Side-chain chemistry of a minibinder against a Bacillaceae tyrosine-type recombinase/integrase

An exposed leucine near the end of a helix marks the site considered here, on a tyrosine-type recombinase/integrase from Bacillaceae. Aliphatic and aromatic neighbours extend it into a hydrophobic patch with charged edges. Everything said below about structure and binding rests on computational prediction, not measurement.

The target sequence, possibly one domain of the protein, is: MLNYYRRIKQREKSYFAYRDYMIIVTILGTGIRRGEIINLQWSDIDFINQSISVFGKNRRKETIPLTDKLSKELSGYQTFCKQHWV

The starting minibinder, 92 residues long, is: SELLRLMKALIKVIYRMLEELRRRGLFNRDVSAEMASKLRRMYRARSPEEMYRIMLEMVRAVFARHPRLRRKYLRRARRAYERVKREAAAAQ

In the starting model, binder residues Leu18 (helix 1), Phe27 (a loop), and Ser32, Met35 and Ala36 (helix 2) surround that leucine, target Leu28. Further along helix 2, binder Leu39 covers the adjoining hydrophobic surface and Arg40 pairs with target Glu73. Each mutant is made from and compared with the current lead, initially this design.

The I14M+R22M+Y43R mutant is predicted to bind the target far worse. In the lead, binder Ile14 touches target Ile24, Arg22 hydrogen-bonds to the backbone of target Gly31, and Tyr43 lies against target Tyr18 and Tyr21. The mutant cannot be placed reliably, so no single substitution can be blamed.

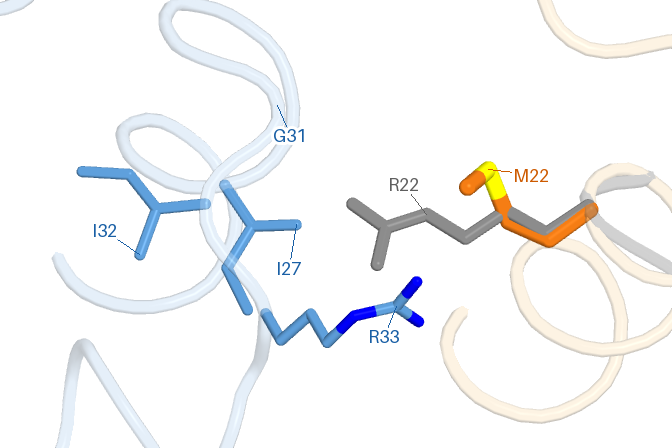
R22M is overlaid on the earlier pose near target Gly31 and Arg33, with the old side chain gray, the new one orange and target residues blue. Here and below, any dashes link polar atoms that lie close in one sampled model; the text goes by what most predictions agree on, which may be fewer bonds.

For the I11S mutant, binding to the target probably deteriorates. Binder Ile11 rests against target Asp20, whereas serine only grazes target Leu28 in a different binding arrangement. The smaller, polar side chain may support helix 1 less well in this particular design.

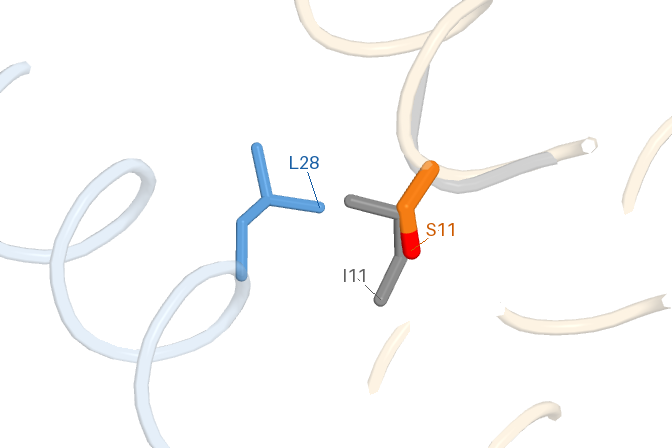
I11S is shown with target Leu28, the old binder superimposed on the new pose.

Applied to this binder, M35I is predicted to be detrimental to binding. Both side chains contact target Leu28, but binder Ser32 loses its hydrogen bond to that residue, Ala36 loses its contact there, and Leu39 leaves target Val25. Branched isoleucine may fit less readily than flexible methionine, at a cost that new helix 1 contacts, including a hydrogen bond from Tyr15 to target Asp20, do not repay.

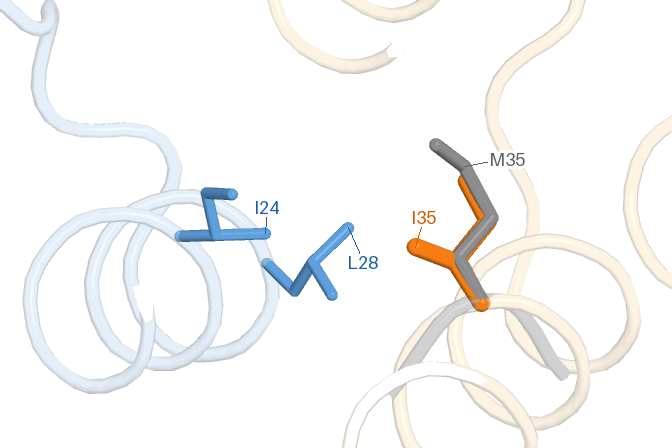
M35I appears beside target Ile24 and Leu28, the old binder superimposed on the new pose.

The L4Y+Y15F+R40Q mutant is flagged as probably far looser than the current lead. Binder Leu4 originally meets target Lys13 and Ala17, Tyr15 meets target Ile24 and Arg34, and Arg40 forms the salt bridge to target Glu73. No dependable complex emerges. Neutral glutamine cannot preserve that ion pair, which is one possible cause.

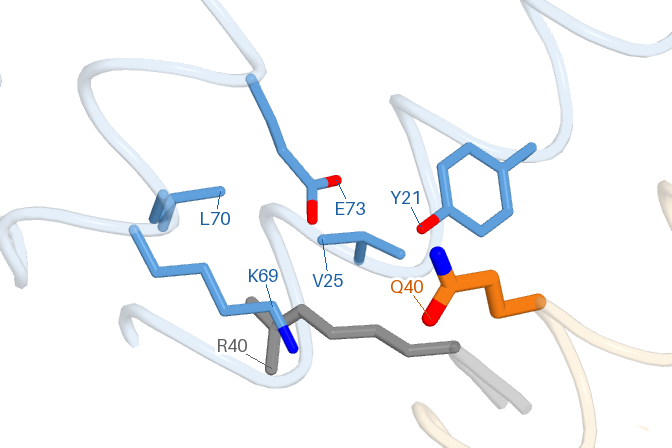
R40Q is shown among target Tyr21, Val25, Lys69 and Glu73.

The modelled interaction made by R22K+M35A+L39S loses much strength against the current lead, and its geometry is uncertain. Besides altering the hydrogen-bond donor to target Gly31, the substitutions shorten binder Met35 and Leu39, which together cover target Tyr21, Ile24, Val25 and Leu28. Alanine and serine would presumably leave that patch poorly buried.

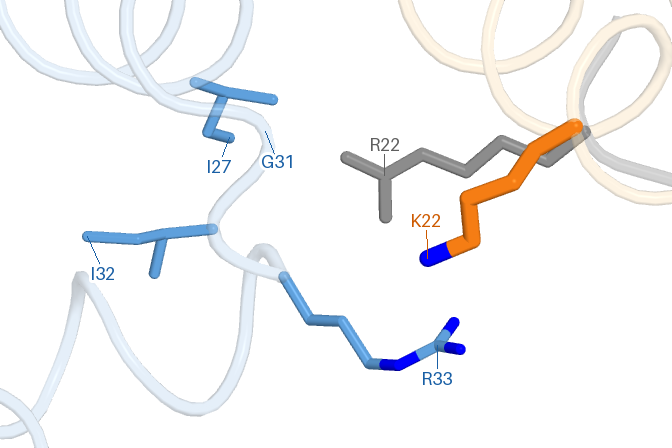
R22K is overlaid on the earlier pose near target Gly31, Ile32 and Arg33.

In the M35I+L39Y+Y43Q mutant, the binder's predicted hold on the target is far weaker. The original side chains span the target helix from Tyr18 to Leu28, but their replacements have no trustworthy placement. M35I is already unfavorable alone, and the effects of its companions cannot be separated here.

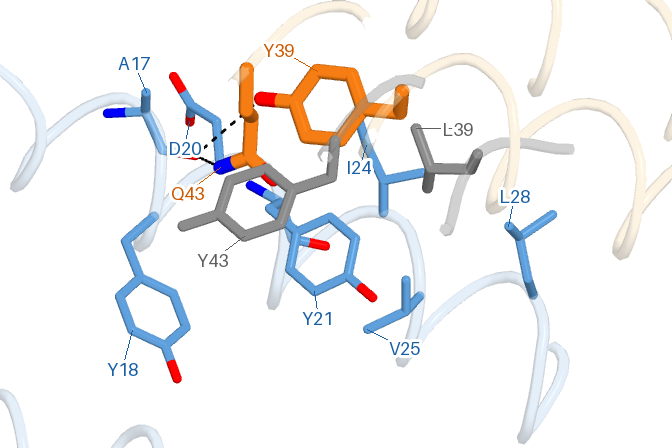
L39Y+Y43Q is shown against target Tyr18, Tyr21, Ile24, Val25 and Leu28.

The R22P mutant is expected to bind the target about as well, and is not retained. Proline gives up the hydrogen bond to target Gly31 and makes no lasting contact, while binder Tyr15 gains target Ile23. Removing a positive charge from beside target Arg33 may offset the lost bond.

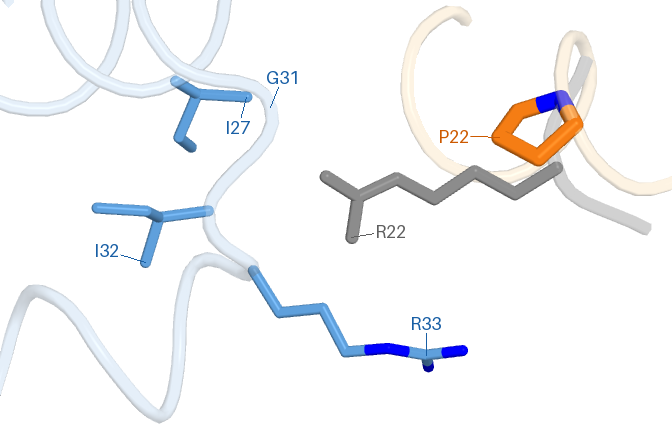
R22P appears with target Ile27, Gly31, Ile32 and Arg33.

For Y15H+R22Y+R40N, binding probably deteriorates sharply, so the starting design remains the lead. The replaced residues engage target Ile24 and Arg34, the Gly31 backbone, and the surface around Glu73, respectively. With no credible bound structure, the new contacts are unknown, although removal of the binder's Arg40 salt bridge is again a candidate cause.

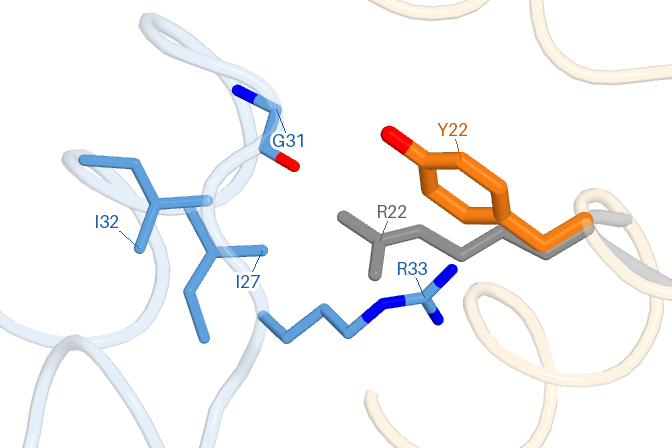
R22Y is overlaid on the earlier pose beside target Ile27, Gly31 and Arg33.

Applied alone, L39Y is predicted to be beneficial for binding, and this mutant becomes the current lead. Tyrosine keeps leucine's contacts with target Tyr21, Ile24 and Val25 and also reaches Leu28, suggesting that its ring covers the patch more fully. The binder shifts: its Tyr15, Arg22 and Phe27 gain packing against target Ile27, Arg33 and Gly31, respectively, while its Ile11 and Ile14 lose their former contacts. The poor result of M35I+L39Y+Y43Q therefore seems to reflect the other substitutions or the combination.

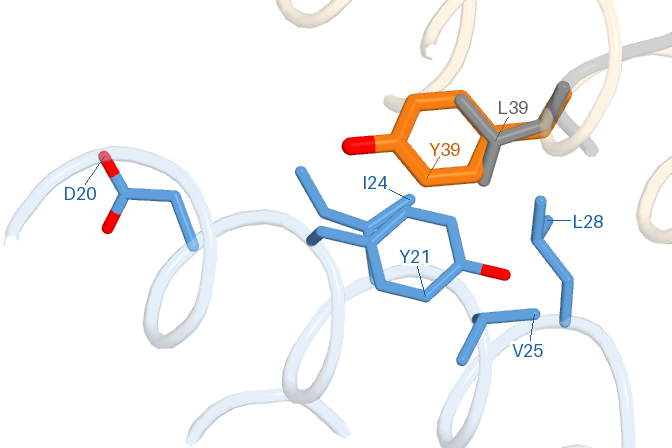
L39Y is shown with target Tyr21, Ile24, Val25 and Leu28.

The L4P+L18W+Y43A mutant registers as probably tighter than the current lead, and all three substitutions are carried forward. Binder Leu18 only brushes target Ile27 and Leu28, whereas tryptophan lies against both and extends over the target loop of Gly31, Ile32 and Arg33. As the binder shifts again, its Ala43 keeps contact with target Tyr21 and makes a backbone hydrogen bond to target Tyr4. Binder position 4 goes from no stable contact to a marginal one with target Glu12. The broad indole ring is a plausible source of the gain, but no mutant isolates it.

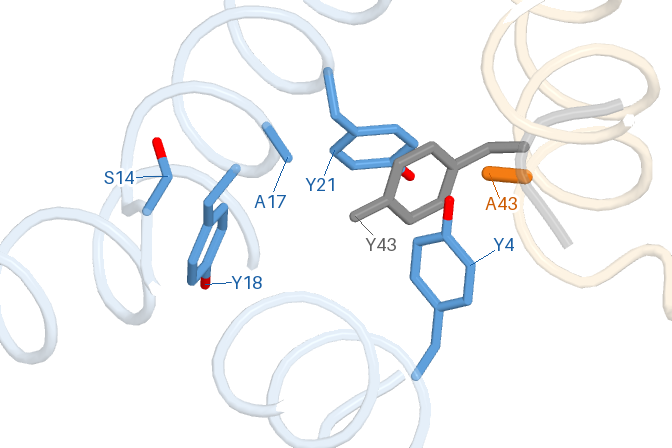
Y43A appears among target Tyr4, Ala17, Tyr18 and Tyr21.

The computed interaction made by P4E+W18F+Y39K loses a great deal of strength against the lead, leaving no well-defined complex. Binder Pro4 is peripheral, but Trp18 and Tyr39 together cover the target loop and hydrophobic patch. Phenylalanine offers less surface than tryptophan, and lysine would bring charge to a nonpolar region, so either could contribute.

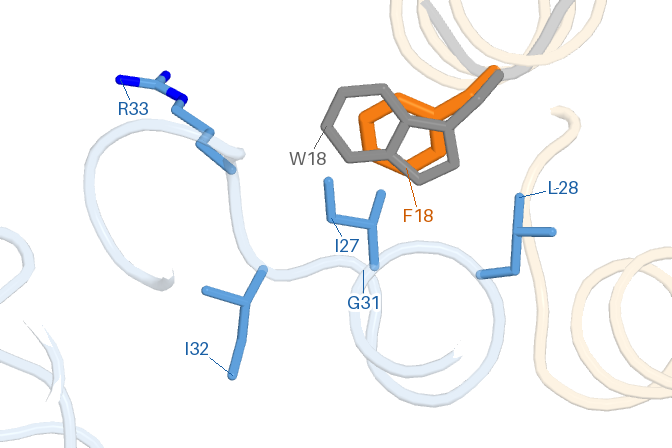
W18F is overlaid on the earlier pose with target Ile27, Leu28, Gly31, Ile32 and Arg33.

In the R22W+A36L+A43V mutant, the binder's hold is predicted to be weaker. Binder Trp22 replaces a like-charge approach to target Arg33 with packing, Leu36 spreads from target Leu28 to Val25 and Gly29, and Val43 touches target Tyr4 without the backbone hydrogen bond. Meanwhile, binder Arg40 loses its packing against target Val25 and Glu73. Added bulk on helix 2 may displace more useful contacts than it creates.

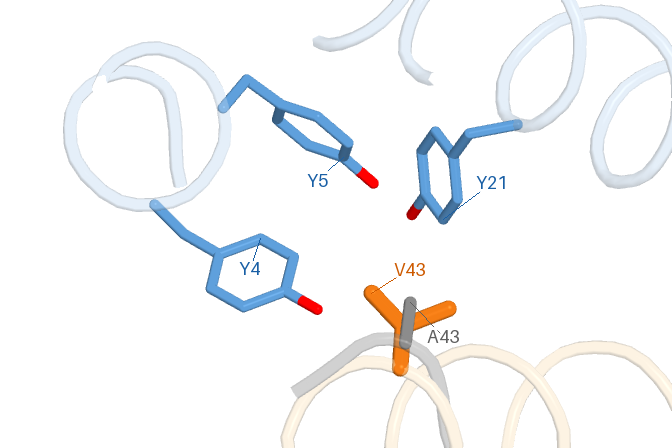
A43V is shown beside target Tyr4, Tyr5 and Tyr21.

The S32A+Y39F+A43I mutant is modelled as binding the target far worse. Binder Ala32 touches target Gly29 but lacks serine's hydrogen bond to the Leu28 backbone. Binder Phe39 no longer reaches target Val25, and Ile43 exchanges the bond to target Tyr4 for contact with target Phe16, which helix 1 also meets in a shifted pose. The missing hydroxyls or the larger residue at binder position 43 could underlie this rearrangement.

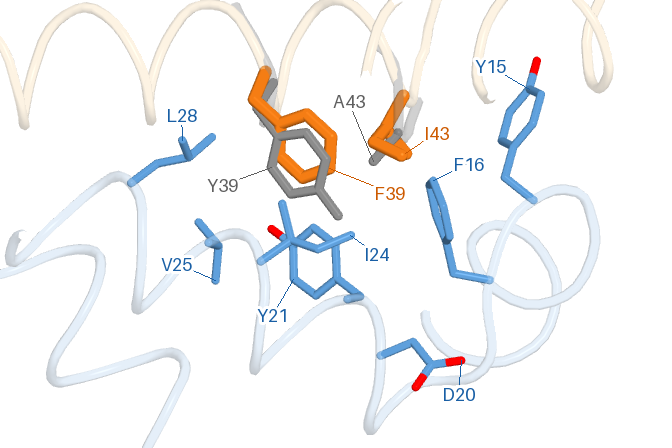
Y39F+A43I appears with target Phe16, Tyr21, Ile24, Val25 and Leu28.

For R40P+A43M+R44M, binding probably deteriorates severely. In the lead, binder Arg40 pairs with target Glu73, Ala43 meets target Tyr4 and Tyr21, and Arg44 lies just within reach of target Tyr4. The mutant's position is unresolved. Proline removes the salt bridge and may distort helix 2, although the methionines could also matter.

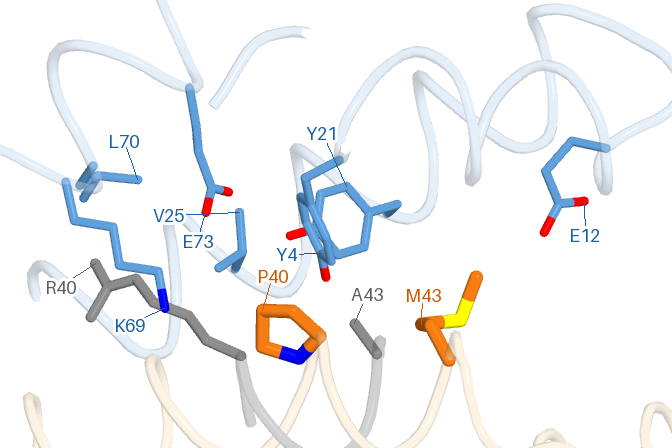
R40P+A43M is shown among target Tyr4, Tyr21, Val25, Lys69 and Glu73.

Applied to the current lead, R22K+F27L+R44E is predicted to be highly detrimental. Binder Lys22 remains near the like charge of target Arg33 but hydrogen-bonds to the Gly31 backbone, and Glu44 trades a faint contact with target Tyr4 for packing and a backbone hydrogen bond with target Arg7. Binder Leu27, however, loses phenylalanine's contacts with target Leu28 and Gly31. That loss is the most apparent explanation, though it is not tested separately.

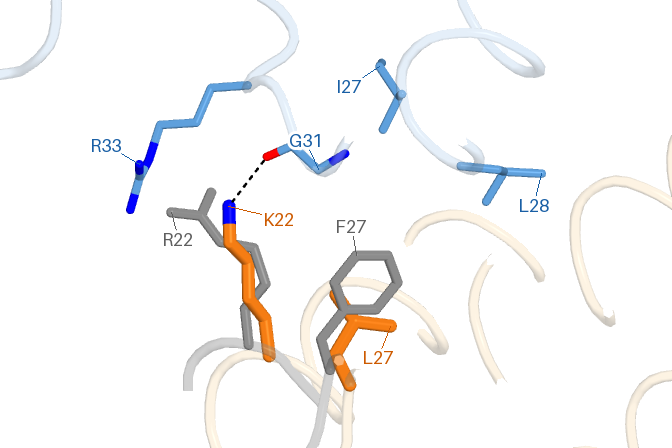
R22K+F27L appears beside target Ile27, Leu28, Gly31 and Arg33.

The Y15E mutant registers as probably indistinguishable from the current lead, which stays in place. Binder Tyr15 lies against target Ile27 and Arg34, whereas glutamate forms a salt bridge with that arginine. The charge pairing appears roughly to compensate for the lost aromatic packing.

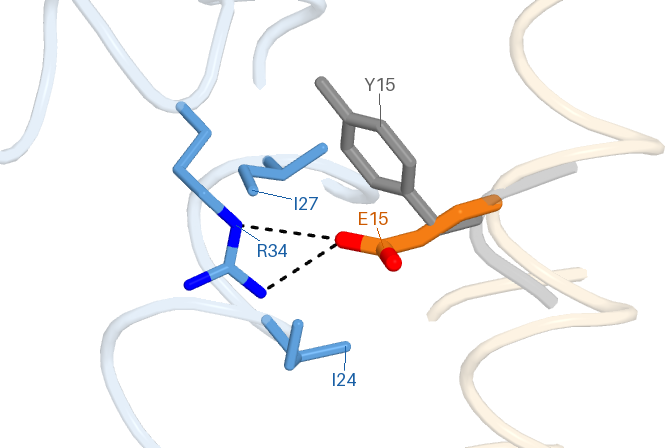
Y15E is shown with target Ile24, Ile27 and Arg34.

The predicted interaction made by I11S+Y15E+A36V gains strength over the current lead, and the substitutions are kept. Binder Glu15 takes over tyrosine's contact with target Ile27, adds target Ile24 and forms the salt bridge to target Arg34. Binder Val36 contacts target Leu28 as alanine does, while Ser11 largely withdraws from target Ile24. Binder Phe27 and Arg40 lose contact with target Gly31 and Val25, respectively. Since I11S alone is unfavorable in the starting design and Y15E alone is neutral, the gain may come from valine or from the combination; the contacts do not settle which.

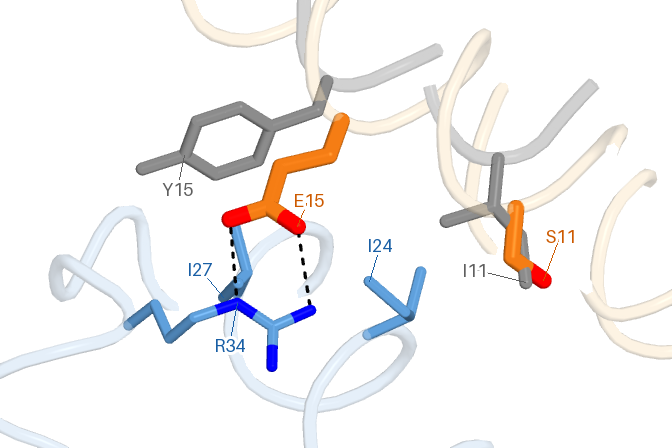
Y15E+I11S appears with target Ile24, Ile27 and Arg34.

This mutant is the best design overall. It carries L4P+I11S+Y15E+L18W+A36V+L39Y+Y43A, has a confidently modelled interface, and is predicted to bind far better than the starting design.

Its sequence is: SELPRLMKALSKVIERMWEELRRRGLFNRDVSAEMVSKYRRMARARSPEEMYRIMLEMVRAVFARHPRLRRKYLRRARRAYERVKREAAAAQ

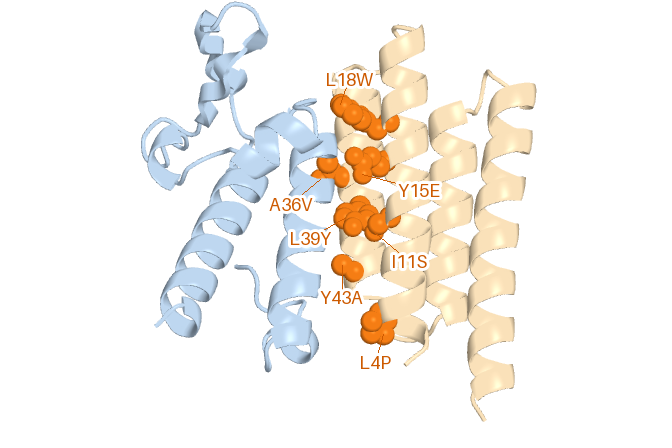
The whole final complex is shown with the target pale blue, the binder pale orange and the side chains that differ from the start as orange spheres.

The predictions favor a binder that encloses target Leu28 in nonpolar side chains, here Ile14, Trp18, Phe27, Met35, Val36 and Tyr39. Tyrosine at binder position 39, spanning the target helix from Tyr21 to Leu28, has the most direct support, while tryptophan at 18 extends the coverage onto the target loop. Around this core, the favored polar groups are serine at 32 for the target Leu28 backbone, arginine at 40 for target Glu73, and glutamate at 15 for target Arg34, although tyrosine serves about equally in a direct comparison. Binder position 22 tolerates losing its contact, and alanine suits position 43.

The predictions disfavor isoleucine at binder position 35. On the less certain evidence of combined substitutions, they also disfavor small polar or charged residues at 39, smaller side chains at 18 and 27, loss of Ser32 or Arg40, and bulkier aliphatic replacements for Ala43.